# Fitting a minibinder to a bacterial glutathione peroxidase

The starting design is a 66-residue helical minibinder that lies across a patch of loops and helix on a bacterial glutathione peroxidase.

Target sequence: MKPALLLSALLLTPAAQAAPDCPSLLNHTLKDIDGTMQSLCAYAGKVVLVVNTASQCGYTGQYKGLQALHEKYGRQGLVVLGFPANDFGGQEPGSNATIKYFCESHYQVDFPLFSKVGVTAANANPLHEGLAKATGERPGWNFHKYLIDRSGTRALSFASRIDPESKEIVQAIETMLKASPSLTKAGP

Starting binder: QTIREKFGQVITPEYTEFLIHAVIKGKKTLAEARAIVRDAAKGKGMEDYADEFNEVFQEKLDEAKQ

Co-folded model of the target and the binder:
């Protein structure tokens, strides 16, 4: 009895690449600065720069560099996301509408801004809690940065004093942009 | 500590200039700007000084209109 074993067509098709559910660091829905709920899963496959911001900080001029990164790398797959926070020194007091107007009129920001959030251990929103756990570092001040790679499962952390256009951040962005997009995207 | 020194602890010169120009250009009302000054004072634990801070802001606004 025997061995047609070699002719058995086991259907060993490669598993169709199931798009995973939302990448773990991006699996959140947060309110944007206009009050609309936004799923961060929309950024799956992108390199995502997450920054907690404030309008009245010594680092507020970093909005200029953040906008420059948005313009330079946006078509290559970088997304810059701004998260206003009043946690550090009370330096983001105004309403979301006033924050939006300040960023747009004073710094010509047109990357996405979110509704004001907490980012410290006492009150972190789910995105910042996940990033703190993944990197081992919580925001220490305004303009702390996290850079999420295309997999949406790994991130780097950069202190507030590190300028957005510094060699350190730019090299990290370019390295992550050169990685193949995650196989999370099904065809075409 | 003077009221002007306390004001500088609450609102940066850059943001003060932004608010002044927003009011002058009619993009924010004076009432909206005063509410923002009060919110900034509250965030610093200085809400009791909010009226005095708005007097400082009014002086800066008047000076900018000259």
């Amino acid at each position: 009895m025997k061995p047609a074993l070699l002719l058995s067509a086991l259907l060993l098709t490669p598993a169709a690449q199931a798009a995973p559910d939302c990448p773990s660091l991006l699996n959140h829905t947060l309110k944007d600065i206009d009050g609309t709920m936004q799923s961060l899963c929309a950024y799956a496959g992108k390199v995502v720069l997450v920054v907690n911001t404030a309008s009245q900080c010594g680092y507020t001029g970093q909005y200029k560099g953040l906008q420059a990164l948005h313009e330079k790398y946006g078509r290559q797959g970088l997304v810059v996301l701004g998260f206003p926070a009043n946690d550090f020194g009370g330096q983001e007091p105004g309403s979301n509408a006033t924050i939006k107007y300040f960023c747009e009129s004073h710094y010509q920001v047109d990357f996405p801004l979110f509704s004001k959030v907490g980012v410290t251990a006492a009150n972190a929103n789910p995105l910042h809690e996940g990033l703190a756990k993944a990197t081992g570092e919580r925001p220490g001040w305004n303009f702390h940065k996290y850079l999420i790679d295309r997999s949406g499962t790994r991130a780097l952390s950069f202190a507030s004093r590190i300028d957005p256009e510094s060699k350190e951040i730019v090299q990290a962005i370019e390295t992550m942009l050169k990685a193949s997009p995650s196989l999370t995207k099904a065809g075409p | 500590q003077t009221i002007r020194e306390k004001f500088g602890q609450v609102i940066t010169p850059e943001y003060t200039e932004f608010l002044i120009h927003a009011v002058i250009k009619g993009k924010k009302t004076l009432a909206e700007a005063r509410a923002i000054v009060r919110d900034a004072a509250k965030g610093k634990g200085m809400e009791d000084y909010a009226d005095e801070f708005n007097e400082v802001f009014q002086e800066k606004l008047d000076e900018a209109k000259q």

The binder's second helix supplies much of the interface. Its E14 hydrogen-bonds to target H106 and Y107, Y15 rests against target S55, Q56 and F102, and F18 meets the rings of target Y101 and F102. In the flanking loops, binder T12 makes a backbone hydrogen bond to target Q56, K27 lies against target Y101, and K28 hydrogen-bonds to target T98. From the third helix, I36 touches target T98, A40 sits on target P93, and K44 bonds to the backbone of target G89.

Every structure and binding change here is computed, not measured. Each step makes one substitution in the binder and compares the result with the reference, the best design so far.

## The second helix and the target's aromatic patch

Would you expect E14R to destabilise the complex? No, its stability likely stays about the same. Arginine keeps the hydrogen bond to target Y107 but loses glutamate's contact with H106. New contacts elsewhere, including binder F18 against that histidine, may compensate. The starting design remains the reference.

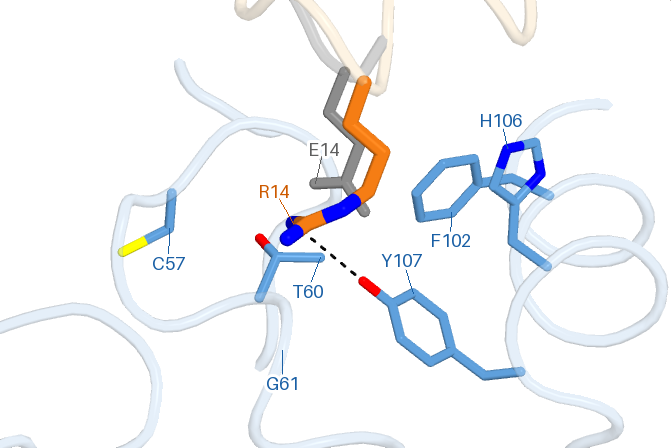
E14R near target H106 and Y107, with the old side chain in gray, the new one in orange and target residues in blue. The close-ups each come from a single predicted structure, whose polar contacts are dashed; the text goes by what most predictions agree on, which may be fewer bonds.

Does Y15Q improve complementarity at the interface? No, predicted binding is essentially unchanged. Glutamine trades tyrosine's packing against target S55 and Q56 for hydrogen bonds and still touches F102. Elsewhere, binder V10 and F18 gain contacts while K27 and K44 lose theirs, so the changes may cancel. Y15 stays.

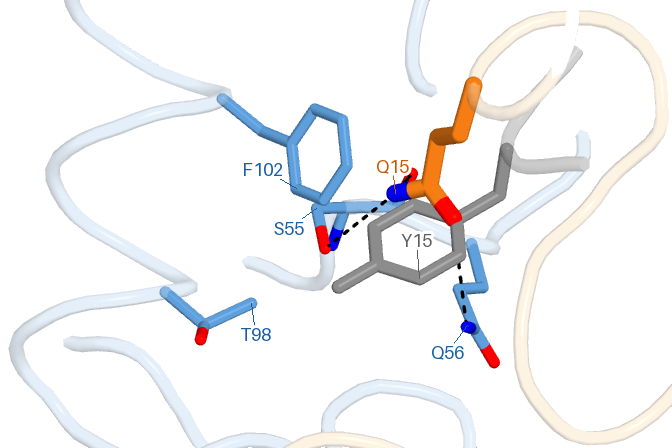
Y15Q beside target S55, Q56 and F102.

## Around target T98 and Y101

What does K27L do to binding? It is predicted to weaken it, so K27 stays. Lysine lies against target Y101, and with leucine the binder cannot be placed reliably. A long, positively charged side chain may suit that ring better than a shorter, branched one.

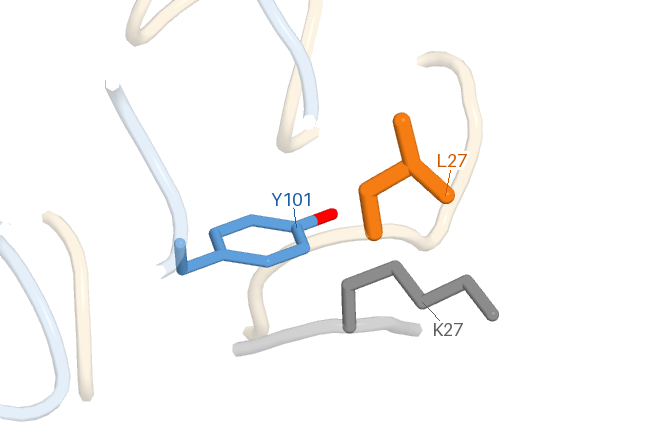
K27L next to target Y101.

What happens when the binder carries I36M? Binding probably deteriorates, and I36 is retained. Isoleucine contacts target T98, while the methionine variant has no dependable modelled arrangement. A compact, stiffer side chain may support this spot better than a flexible one.

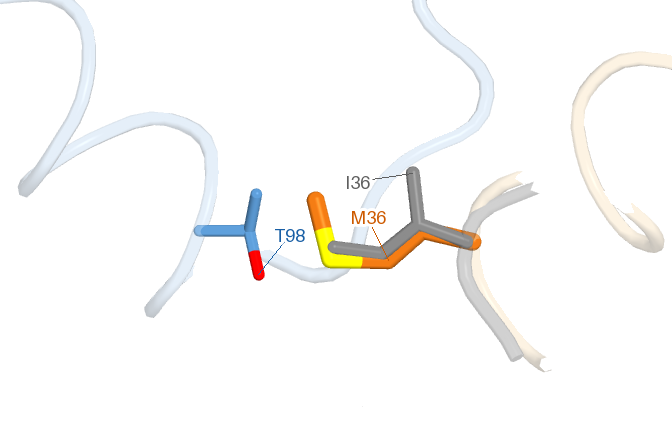
I36M next to target T98.

If K28L went into the binder, would the complex be more or less stable? Far more stable, by prediction, and this variant becomes the reference. Leucine gives up the hydrogen bond to target T98 but still rests against it. Binder V10 gains a backbone hydrogen bond to target Q56, and I36 reaches target P93 and G94. Lysine's bond may not have repaid the cost of holding a positive charge here.

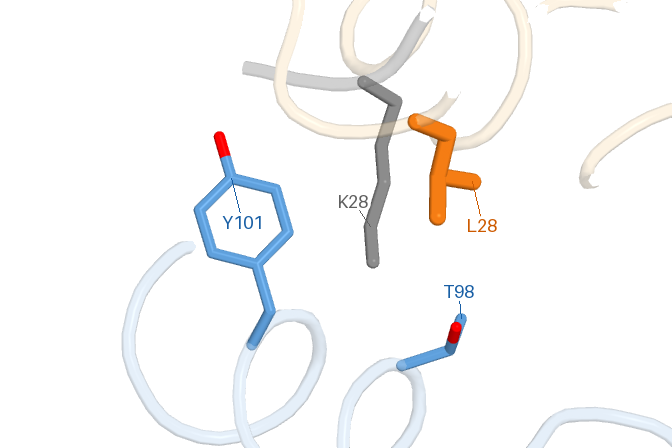
K28L with target T98 and Y101.

Would you expect F18I to destabilise the complex? Yes, it is likely much less stable, so F18 stays. Phenylalanine spans target T98, Y101 and F102, whereas isoleucine yields no convincing bound structure. A branched aliphatic group probably cannot replace a flat ring among these aromatics.

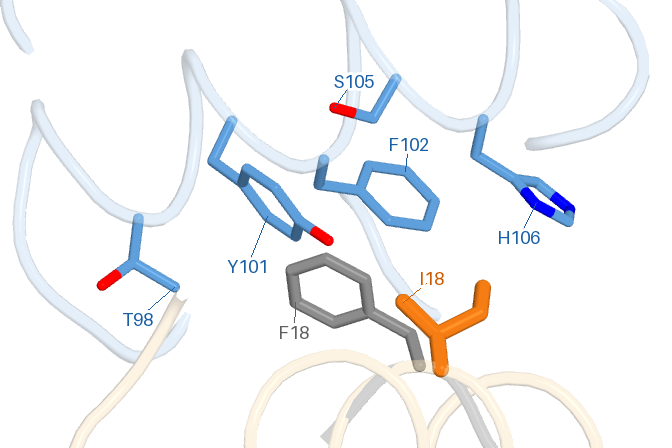
F18I among target T98, Y101 and F102.

Does L28Y improve the fit to the target? No, predicted binding worsens, and leucine is kept. Tyrosine touches target T98 and restores a hydrogen bond to it, but binder V10 loses its backbone bond to target Q56. The bulky ring may shift the binder enough to disturb that contact.

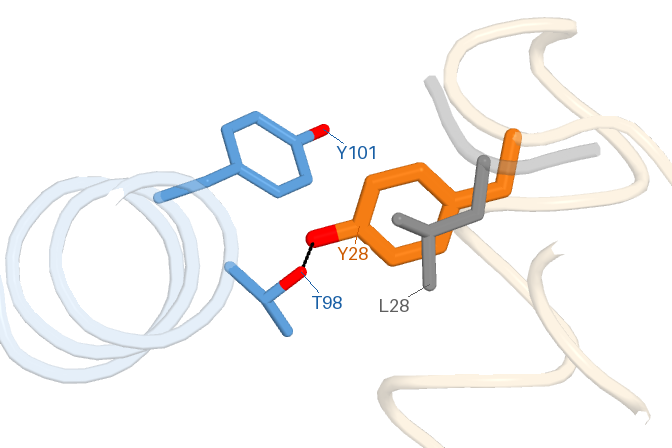
L28Y with target T98 and Y101.

## Target P93 and the neighbouring helix

What does D39E do to binding? It strengthens predicted binding, and E39 joins L28 in the reference. Aspartate only grazes target P93, while glutamate settles against it. The extra methylene plausibly supplies the reach needed to meet proline's nonpolar ring.

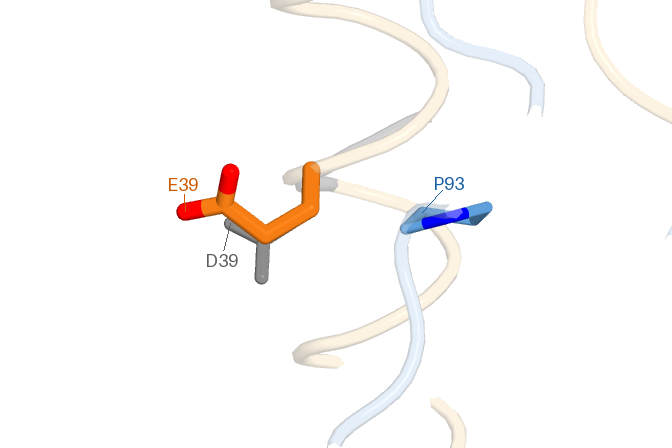
D39E beside target P93.

How does binding respond when the binder carries F18Y? It probably deteriorates sharply, so phenylalanine remains. F18 nestles among target T98, Y101, F102 and H106, and no trustworthy complex emerges with tyrosine. The only addition is a hydroxyl, which may lack either room or a hydrogen-bond partner.

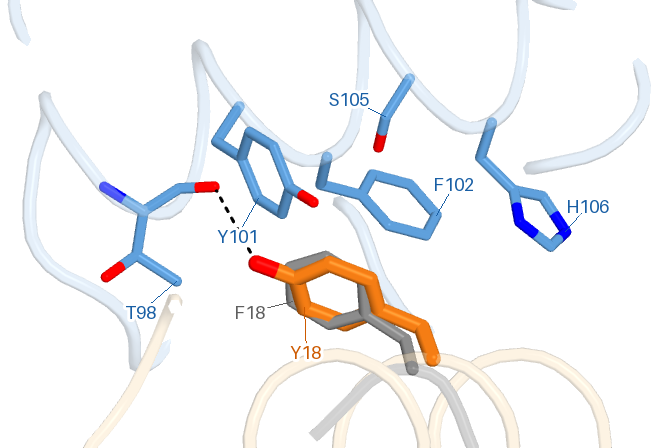
F18Y among target T98, Y101, F102 and H106.

With A40M in the binder, would the complex be more or less stable? Much less stable in the prediction, so A40 stays. Methionine keeps alanine's contact with target P93 and extends to target Q56, to which binder T12 gains a hydrogen bond. However, binder I36 comes off target T98, suggesting that the larger side chain props the third helix out of position.

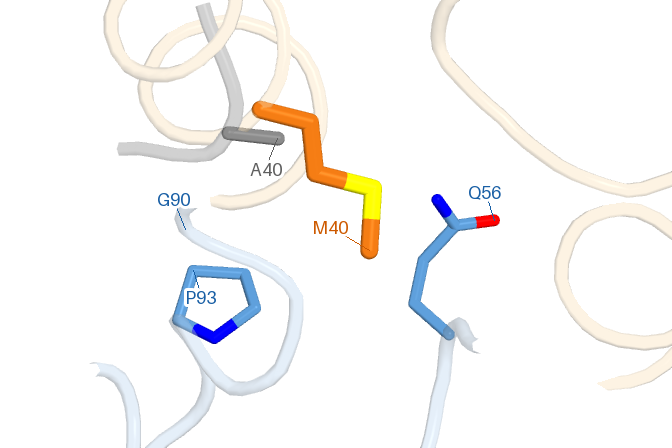
A40M near target Q56, G90 and P93.

## Around target Q56 and F102

Would you expect I11V to destabilise the complex? No, stability likely holds level, and the reference is unchanged. Isoleucine and valine both merely brush target Q56 from this binder loop, so the lost carbon seems to contribute little.

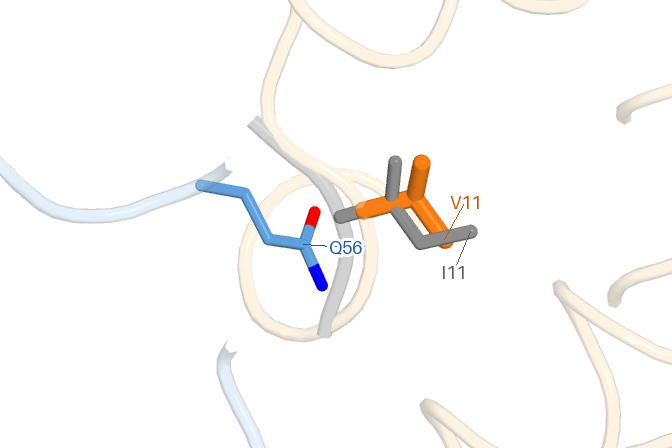
I11V beside target Q56.

Does I11L improve complementarity? No, computed binding is about the same, and isoleucine stays. Leucine moves the side chain's branch point but remains at the fringe of target Q56, apparently offering it nothing new.

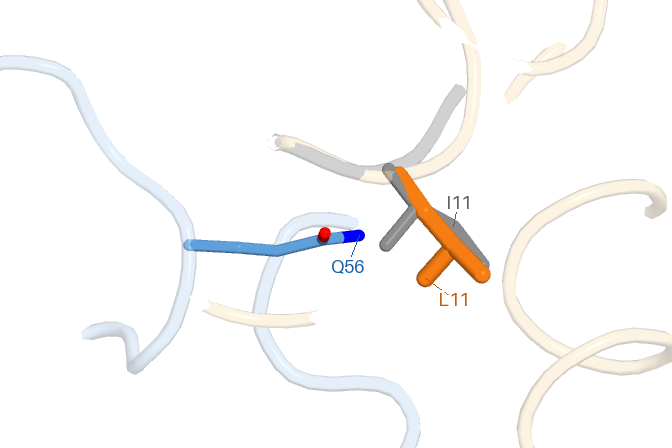
I11L beside target Q56.

What does Y15Q do now that the reference carries L28 and E39? It greatly weakens predicted binding, and Y15 is retained. Tyrosine lies against target S55, Q56 and F102, while the glutamine variant's placement is uncertain. The same substitution is neutral in the starting design, so this reference may depend more on the ring, though the contacts do not show why.

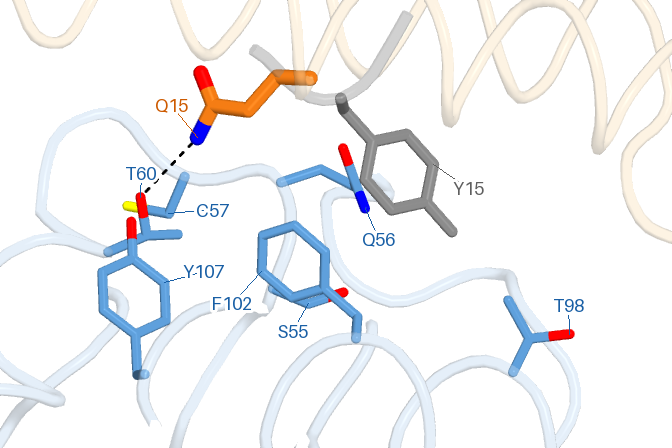
Y15Q among target S55, Q56, F102 and Y107.

What happens to binding with Y15L? It probably falls steeply, so tyrosine stays again. No reliable structure shows leucine taking over the contacts with target S55, Q56 and F102. Hydrophobicity alone seems insufficient in this reference, and tyrosine's length, flat shape or hydroxyl could each matter.

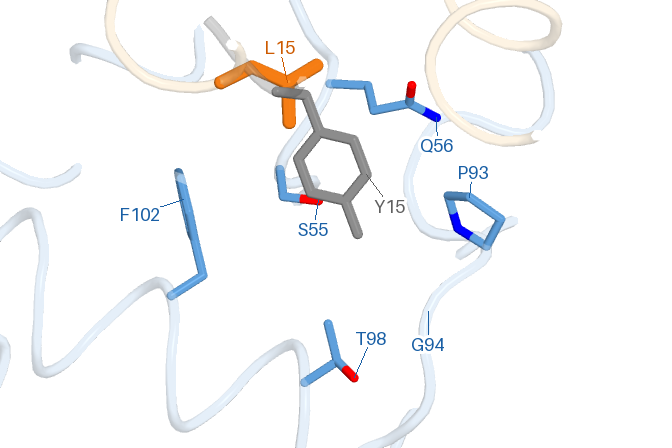
Y15L among target S55, Q56, P93 and F102.

Would F18A leave the complex more or less stable? It is expected to be far less stable, and F18 is kept. Alanine removes the ring that contacts target T98, Y101, F102 and H106, and the binder has no well-defined modelled position. Together with the isoleucine and tyrosine results, this points to a site closely matched to phenylalanine.

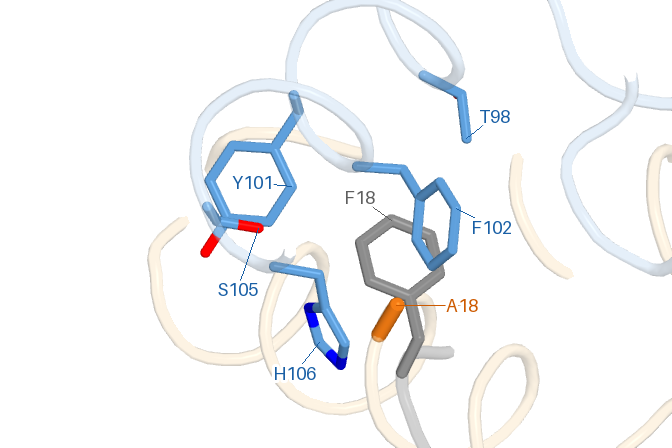
F18A among target T98, Y101, F102 and H106.

Would you expect I11M to destabilise the complex? No, the complex is likely stabilised, and M11 enters the reference. Like isoleucine, methionine only skims target Q56, so the contacts do not explain the gain.

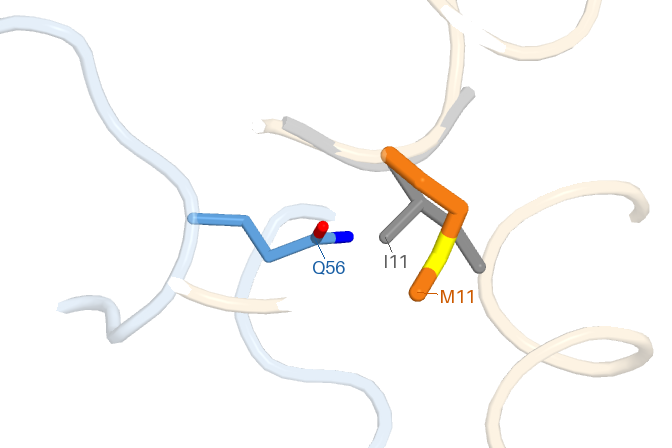
I11M beside target Q56.

## Back to target T98 and P93

Does L28E improve the match to the target? No, predicted binding holds steady, and L28 stays. In this reference leucine hardly reaches target T98, whereas glutamate packs against it and forms a hydrogen bond, perhaps offset by the cost of shedding water. Since an acid does as well as leucine, the earlier K28L gain may owe more to removing lysine than to adding hydrophobicity.

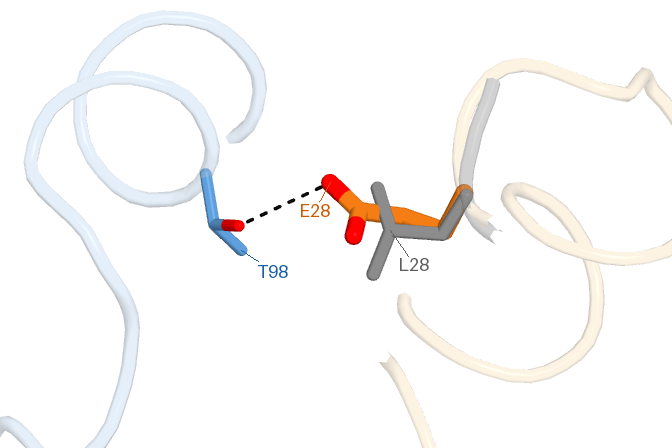
L28E next to target T98.

What does A40L do to binding? It weakens modelled binding severely, and alanine remains. Leucine keeps the contact with target P93 and adds Q56 and Q91, while binder L28 closes on target T98. Yet binder I36 loses T98, just as with A40M, again suggesting that bulk here displaces the helix.

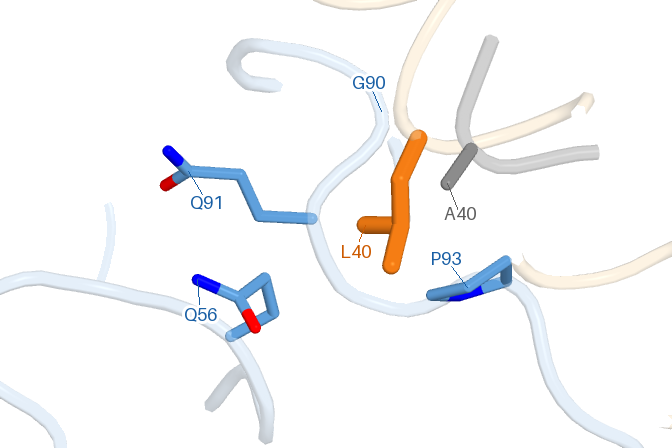
A40L near target Q56, Q91 and P93.

## The whole interface

The best design carries I11M, K28L and D39E. It is predicted to bind far better than the start, with a confidently modelled interface.

Final binder: QTIREKFGQVMTPEYTEFLIHAVIKGKLTLAEARAIVREAAKGKGMEDYADEFNEVFQEKLDEAKQ

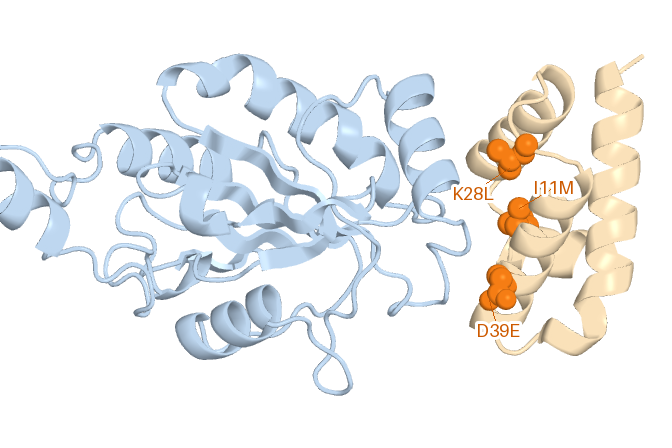
The final complex, with the target in pale blue, the binder in pale orange and the side chains changed by I11M, K28L and D39E as orange spheres.

The predictions favor an aromatic centre on the binder's second helix. Position 18 needs phenylalanine against target T98, Y101 and F102, where isoleucine, alanine and even tyrosine fare much worse. Position 15 prefers tyrosine against target S55, Q56 and F102, at least once L28 and E39 are present. Around them, binder E14 bonds to target H106 and Y107, although arginine is tolerated in the starting design, and binder V10 and T12 hold target Q56 through backbone hydrogen bonds.

In the binder's loops, the predictions favor lysine over leucine at 27, beside target Y101. At 28, beside target T98, leucine or glutamate serves well, and lysine and tyrosine are best avoided. Methionine is preferred at 11, for no clear structural reason.

Along the third helix, they favor isoleucine at 36, glutamate's reach at 39 and a small alanine at 40, all against target P93. Avoid bulk at 40, where larger side chains touch more of the target yet are predicted to bind much less well.